The target is a DUF4926 domain-containing protein from an unclassified Bartonella, possibly a single domain of it.

Target sequence: MKYKLFDIVVVLEDLETENLQKGERGTIIEIFSNPCIAYEVEFIDDRGVTFKQIPLLPTQISPWSSD

Starting antibody Fv, with heavy (HC) and light (LC) chains each numbered sequentially: VH: EVQLVESGGGLVQPGGSLRLSCAASGYSITNSWTNWVRQAPGKGLEWVGRIYPKLAITQYSGKFKGRFTISADTSKNTAYLQMNSLRAEDTAVYYCARSNYRYGYYMEVWGQGTLVTVSS VL: DIQMTQSPSSLSASVGDRVTITCRSSQSISSSNGKNFLEWYQQKPGKAPKLLIYKASYLYSGVPSRFSGSGSGTDFTLTISSLQPEDFATYYCFQNFQGSRTFGQGTKVEIK

A model of the two together, with the target as the first chain:
């Protein structure tokens, strides 16, 4: 399993049908294993309100790191 | 107008099988969770499971022990609940409901329900 | 599975009364970042349920402001500040935390 609950991740590519852009940060709030590994990712706006919460594949996200 | 309509309910004998349909209109089911919730006569609500069709992700209540399978056909904009090895305690009204990803995971749009009666 | 227990199972109240319904989960349904995975649904006889409150305290669009929710961890409350005749219904809490989801057993509210 590549990511854990509450990991912060970054969208790797624009997801046009989802209206998500490359670089958007989200939080993993659930892990799915059927049929394969996927992650429920929550995205919040400037006010802290959820504007999107969707399953993403491991290949659609990367770890976020604060350098 | 967003709507969900369940169908396929009816009378079935114990041990039998039945497939329920949840036909959606006014939106695409592809990028939304569709839930199944049931309610036995005079009893409370019970979550059965849900599907996210784009990735075919499913989740189930542990109470059903693999007797129920949720699927979807995005070309028909319809989700399904396949129920096998039916028992008397499966008698209930079965609802489908859409979860709204914009405001969290809550079930905001519900169908009218379809009655399944399991009786010899 | 996470068990959800509501109290009371039923109650009777007059129009204008403040009504409080509690819901307790068998384990925490709050995330480490403070999010509460608890919803409240209203159901009238012969009808599908309706969403009232999500994330424990957020009022769903179109729901009257007399409804409010509170709580965290394992203890949650739905409050109707001034009961109206149309609030006759059964109320369910629902945990939407992880894995298998579960409803509380319901609280029937009757208007005197």
């Amino acid at each position: 399993m590549k990511y854990k609950l509450f990991d912060i991740v970054v969208v790797l590519e624009d997801l046009e049908t989802e209206n998500l852009q490359k670089g958007e940060r989200g939080t993993i709030i659930e892990i799915f294993s059927n049929p394969c590994i996927a992650y429920e990712v929550e995205f919040i706006d400037d006010r802290g309100v959820t504007f999107k919460q969707i399953p993403l594949l491991p290949t659609q996200i990367s770890p976020w790191s604060s350098d | 107008e967003v709507q969900l309509v369940e169908s396929g309910g009816g009378l079935v004998q114990p041990g039998g099988s039945l497939r329920l349909s949840c036909a959606a209109s006014g939106y695409s089911i592809t990028n939304s969770w569709t839930n199944w919730v049931r309610q036995a006569p005079g009893k409370g609500l019970e979550w059965v499971g849900r599907i996210y069709p784009k990735l075919a992700i499913t989740q189930y209540s542990g109470k059903f022990k693999g007797r129920f399978t949720i699927s979807a056909d995005t070309s028909k904009n319809t989700a399904y609940l396949q129920m096998n090895s039916l028992r008397a305690e499966d008698t209930a009204v079965y609802y489908c409901a859409r979860s709204n990803y914009r405001y969290g995971y809550y079930m905001e749009v519900w169908g009218q329900g379809t009655l399944v009666t399991v009786s010899s | 599975d996470i068990q959800m227990t509501q109290s009371p199972s039923s109650l009777s109240a007059s129009v204008g009364d403040r009504v409080t319904i509690t819901c307790r989960s068998s384990q925490s349904i709050s995330s480490s970042n403070g999010k509460n995975f608890l919803e409240w649904y209203q159901q009238k006889p012969g009808k599908a349920p309706k969403l009232l409150i999500y994330k424990a305290s957020y009022l769903y669009s179109g729901v009257p402001s007399r409804f409010s929710g509170s709580g965290s961890g394992t203890d949650f409350t739905l409050t109707i500040s001034s009961l109206q005749p149309e609030d006759f219904a059964t109320y369910y809490c629902f945990q939407n935390f992880q894995g298998s989801r579960t409803f509380g057993q319901g609280t029937k509210v009757e208007i005197k």

Nothing here is measured: all structures and binding effects are computational predictions.

Against the target, HC L55F + LC S32G makes for a better predicted binder than the starting design. In CDR-H2, HC F55 rests on target P55 and L57 as the leucine did, and its ring plausibly covers this nonpolar patch more fully. In CDR-L1, LC G32 gives up the serine's faint contact with target F6, while LC Q98 gains a hydrogen bond to the backbone of target I29. Both substitutions carry forward into the reference, the best design so far.

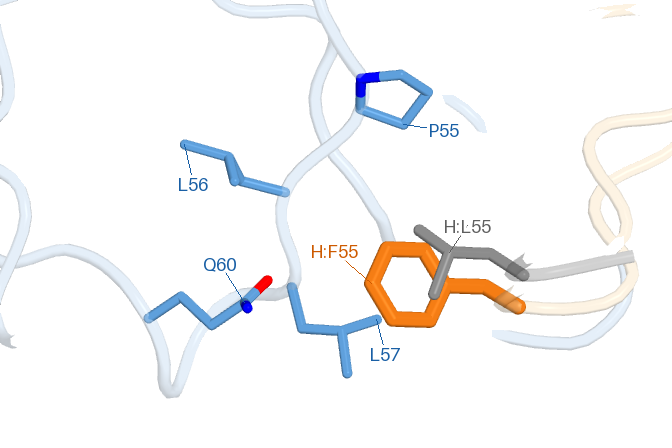
HC L55F beside target P55, L56, L57 and Q60, with the old side chain gray, the new one orange and target residues blue. The close-ups each come from a single predicted structure, whose polar contacts are dashed; the text goes by what most predictions agree on, which may be fewer bonds.

By the model's reckoning, the HC Y101W + HC Y105F variant is a stronger binder than the reference. Both sit in CDR-H3. HC W101 only grazes target K52 and I54, much as the tyrosine grazed I54. HC F105 stays against target Q53 and also meets T50, so the hydroxyl appears dispensable. LC F37 settles against target I29, although LC K35 loses its salt bridge to target E42. The pair joins the reference, with neither substitution's share known.

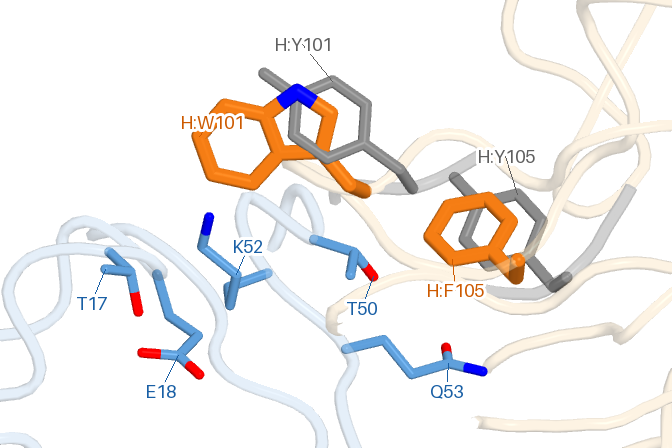
HC Y101W and HC Y105F with target T17, E18, T50, K52 and Q53.

The sequence containing LC S31D + LC F37H is predicted to bind more tightly. In CDR-L1, LC D31 lies against target I29, where the serine only brushed F6. LC H37 loosens the phenylalanine's hold on target I29 and lightly touches E42 and Q53. Nearby, LC N33 gains a hydrogen bond to target T27 and nestles against T27 and I44. This better seating of the loop may outweigh the new aspartate's closeness to the like-charged target E42. Both substitutions enter the reference.

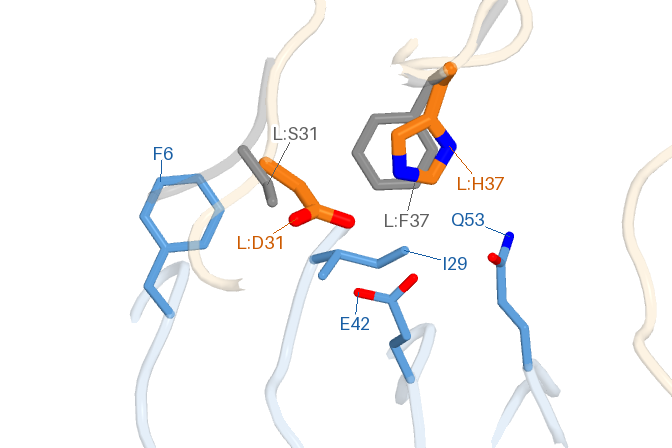
LC S31D and LC F37H with target F6, I29, E42 and Q53.

LC K35N + LC Q98I makes for an essentially unchanged binder in the prediction. In CDR-L1, LC K35 lies along target E42 and hydrogen-bonds to the G48 backbone, whereas the asparagine bonds to target E42 and T50. In CDR-L3, isoleucine cannot make the glutamine's bond to the target I29 backbone, and only skims L5, I29 and E30. The new polar contacts may offset those lost. The reference stands.

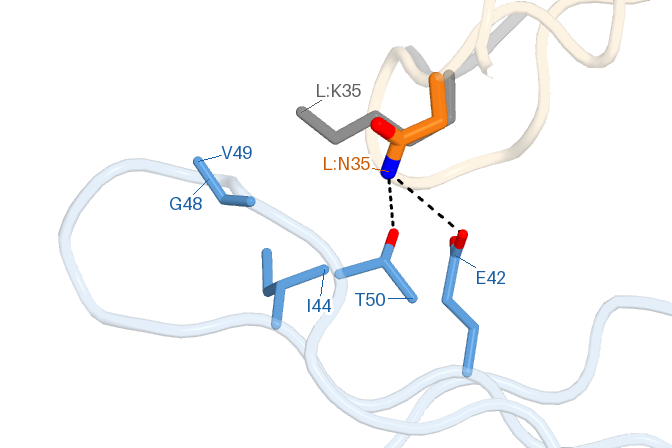
LC K35N with target E42, I44, G48, V49 and T50.

By the model's reckoning, HC Y52L + LC K35L is a weaker binder than the reference. HC L52 in CDR-H2 still meets target P55, as the tyrosine did, but HC I57 loses that contact. LC L35 merely brushes target E42, I44, G48 and T50. Unlike lysine or asparagine, its side chain cannot hydrogen-bond, which may matter beside a carboxylate. Either change could be responsible, and neither is kept.

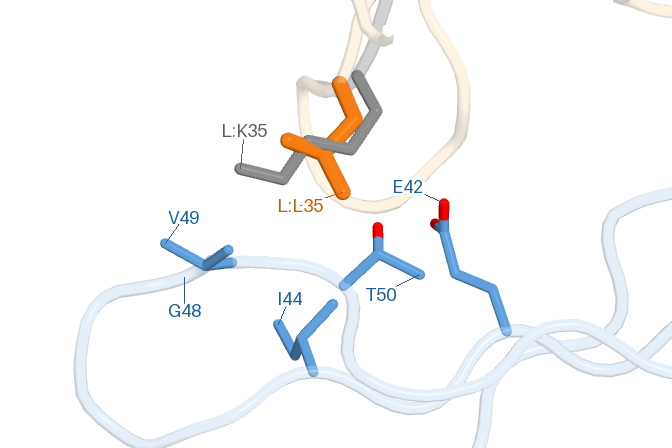
LC K35L with target E42, I44, G48, V49 and T50.

The sequence containing HC N31L + HC F55K is predicted to bind far more loosely, and the pose shifts. In CDR-H1, HC position 31 trades faint contacts with target T17 and E18 for one with D46. HC K55 leaves target P55 and L57 and finds no lasting partner. HC W33 also loses target P55, HC K54 its salt bridge to target E18, and LC N33 its contact with target I44. A charged side chain probably suits the nonpolar patch poorly, and the design is dropped.

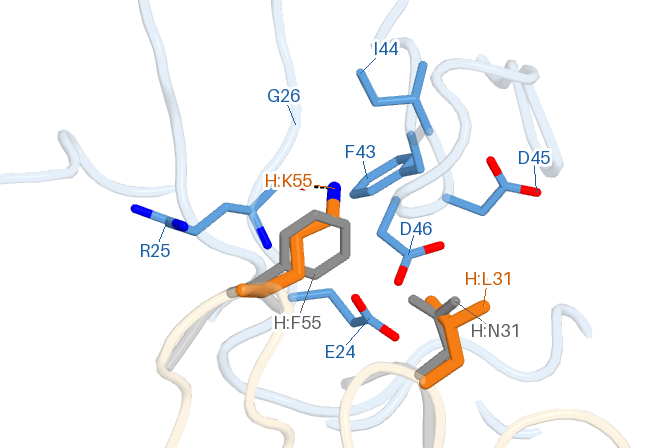
HC N31L and HC F55K, with the old binder laid onto the new pose and target E24 to G26 and F43 to D46 drawn.

Against the target, HC A56S + HC R102G makes for about the same predicted binding. In CDR-H2, HC S56 sits against target P35, where the alanine only skirted N34 and P35. In CDR-H3, HC G102 loses the arginine's backbone hydrogen bond to target K52 and just reaches I54. The arginine seems to contribute little, unless the serine compensates. The reference is unchanged.

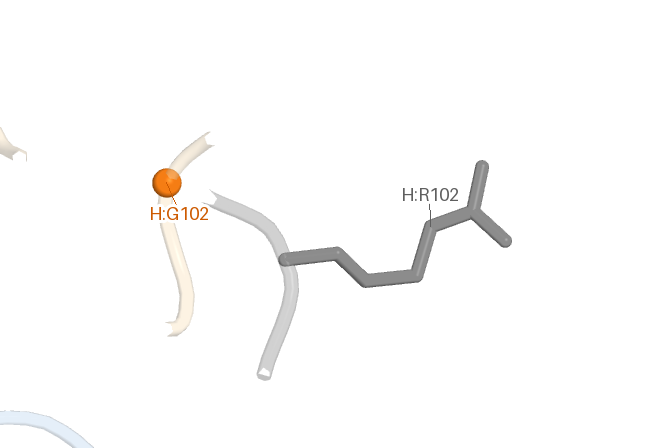
HC R102G, with the old binder laid onto the new pose and no target residue close enough to draw.

The model rates HC W33L + HC R102W a much weaker binder than the reference. HC W33 in CDR-H1 spans target F32 and P55, while the smaller leucine holds neither, and HC I57 also slips off target P55. HC W102 leans on target N19 and K52 but lacks the backbone bond. New contacts from HC F55 to target L56 and from HC W101 to target Q53 and I54 do not make up the difference. Loss of the ring at HC position 33 is a likely cause, though not an isolated one. The pair is discarded.

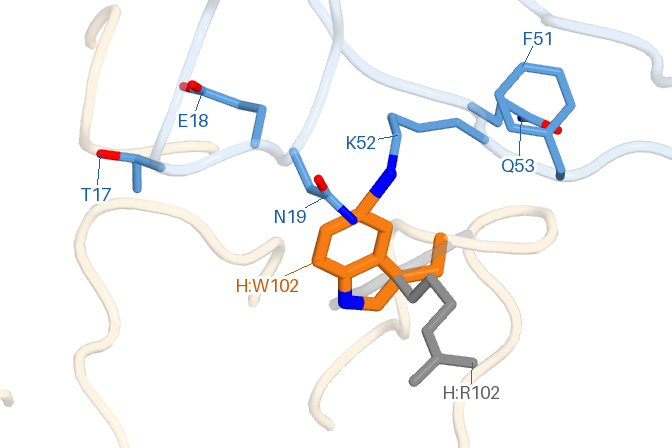
HC R102W with target T17, E18, N19, F51, K52 and Q53.

The sequence containing HC F105I + LC D31W is expected to bind more loosely. HC I105 only grazes target E40 and Q53, where the phenylalanine lay against T50 and Q53, and HC Y103 loses target F51. LC W31 removes the charge clash and covers target F6, I29 and E42, while LC K35 regains its salt bridge. However, LC N33 loses its hold on target T27. The bulky indole may unseat CDR-L1, or CDR-H3 may need its ring. The reference stays.

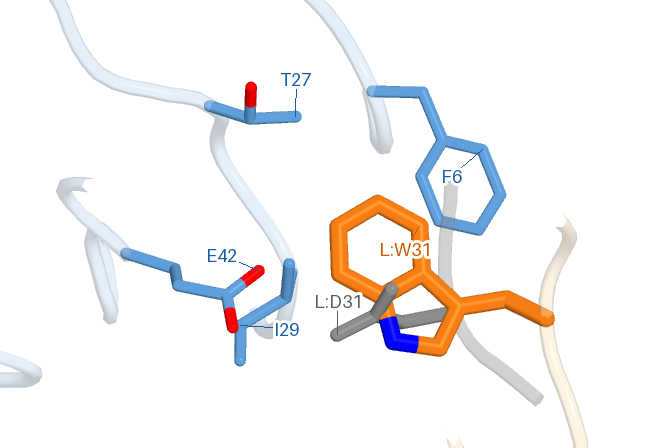
LC D31W with target F6, T27, I29 and E42.

HC N31G + HC F55E makes for a worse predicted binder. HC G31 gives up the asparagine's slight contacts with target T17 and E18. HC E55 keeps target L57 but loses P55, probably the larger cost, since a carboxylate is a poor substitute for a ring against proline. Neither substitution is retained.

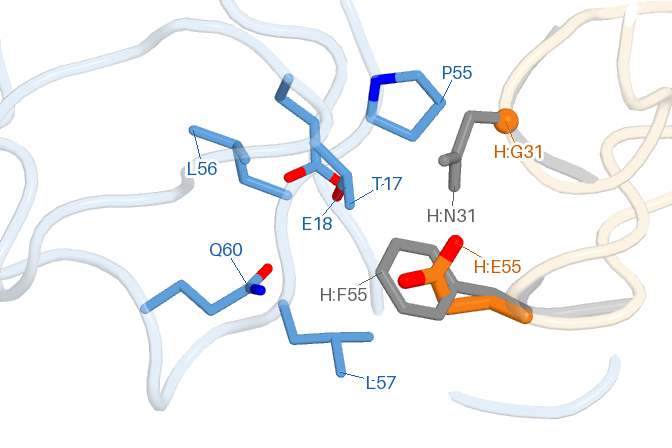
HC N31G and HC F55E with target T17, E18, P55, L56, L57 and Q60.

By the model's reckoning, the HC F55G + HC G104H variant is far weaker than the reference. With no side chain, HC G55 leaves target P55 and L57 and only brushes P35, and the salt bridge from HC K54 to target E18 disappears. In CDR-H3, HC H104 meets target T50, where the glycine skimmed E40 and Q53. Uncovering the nonpolar patch likely hurts, though the histidine may also crowd its loop. The design is set aside.

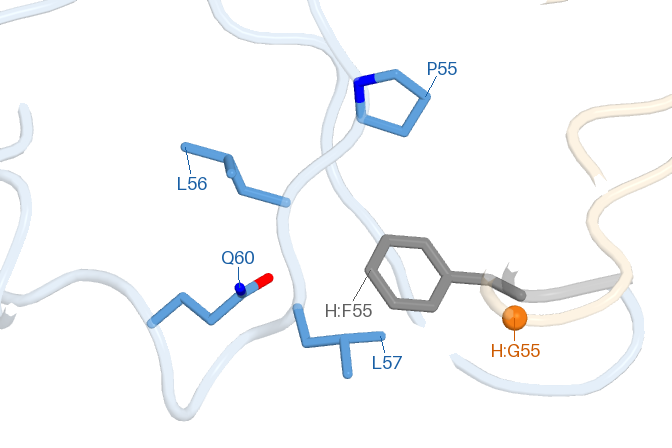
HC F55G with target P55, L56, L57 and Q60.

The sequence containing HC R102F + LC R101M is predicted to bind more loosely. HC F102 keeps the backbone bond to target K52 and adds contact with N19. In CDR-L3, the neutral LC M101 loses the arginine's salt bridge to target E30 and makes no lasting contact. The lost charge pair is the readiest explanation, although both designs with a ring at HC position 102 fare poorly. The reference holds.

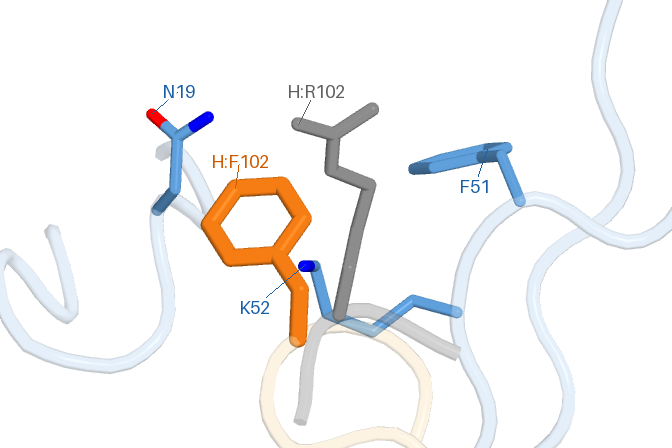
HC R102F with target N19, F51 and K52.

Against the target, HC F55Y + LC Y58A leaves predicted binding about level. HC Y55 preserves the ring's contacts with target P55 and L57 and adds a hydrogen bond to Q60, while HC I57 picks up target A38. In CDR-L2, LC A58 loses the tyrosine's contact with target V49. The changes may each be minor or may cancel, and the reference is kept.

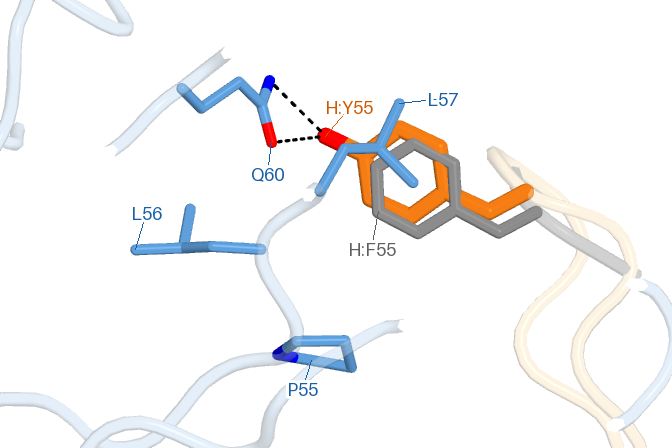
HC F55Y with target P55, L56, L57 and Q60.

The model makes HC F55I + LC N33D a much weaker binder than the reference. HC I55 still meets target P55 and L57, but HC I57 trades target P55 for A38. LC N33 hydrogen-bonds to target T27 and E42 and lies against I44. Aspartate loses all of this and sets a negative charge beside target E42, and LC Y58 comes off target V49. Replacing a hydrogen-bond donor with a repelling charge plausibly explains much of the drop. The pair is not adopted.

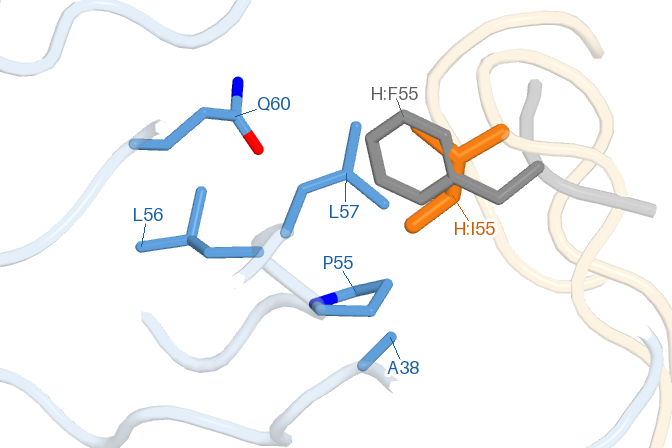
HC F55I with target A38, P55, L56, L57 and Q60.

The sequence containing HC F55T + LC N33E is predicted to bind far more loosely. The small HC T55 holds only target L57, and HC I57 again trades target P55 for A38. LC E33 keeps the asparagine's hydrogen bond and contact with target T27, but loses E42 and I44. Both the missing ring and the added acid probably count against it, and the reference remains.

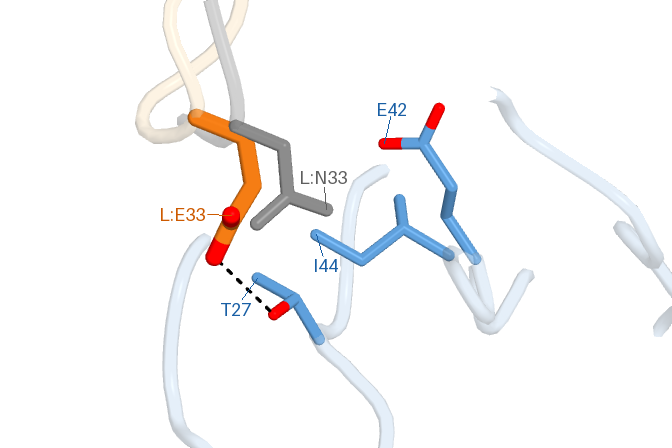
LC N33E with target T27, E42 and I44.

The best design overall carries HC L55F + HC Y101W + HC Y105F + LC S31D + LC S32G + LC F37H. It is predicted to bind far better than the start, with a confidently modelled interface.

Final sequence: VH: EVQLVESGGGLVQPGGSLRLSCAASGYSITNSWTNWVRQAPGKGLEWVGRIYPKFAITQYSGKFKGRFTISADTSKNTAYLQMNSLRAEDTAVYYCARSNWRYGFYMEVWGQGTLVTVSS VL: DIQMTQSPSSLSASVGDRVTITCRSSQSISDGNGKNHLEWYQQKPGKAPKLLIYKASYLYSGVPSRFSGSGSGTDFTLTISSLQPEDFATYYCFQNFQGSRTFGQGTKVEIK

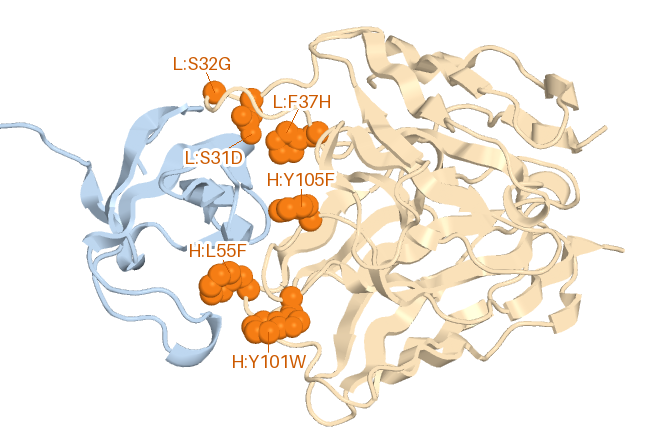
The whole final complex, with the target pale blue, the binder pale orange and side chains that differ from the start as orange spheres.

The predictions favor nonpolar cover over target F32, P55 and L57, supplied by HC W33, Y52, F55 and I57. HC position 55 does best with phenylalanine or tyrosine. They also favor a ring at HC position 105 against target T50 and Q53, next to HC Y103, which meets target F51 and pairs with the Q53 backbone.

Around these, the favored design answers the target's acids with positive charges: HC R50 and LC R101 at target E30, HC K54 at target E18, and LC K55 at target E42. Of these, only LC R101 is varied. Near target T27 and E42, the predictions prefer the neutral amide of LC N33, with a hydrogen-bonding side chain at LC position 35.

They disfavor small, charged or branched residues at HC position 55, leucine in place of the rings at HC positions 33 and 52, acids at LC position 33, and loss of the positive charge at LC position 101. Because every design changes a pair of residues, each of these preferences is an inference.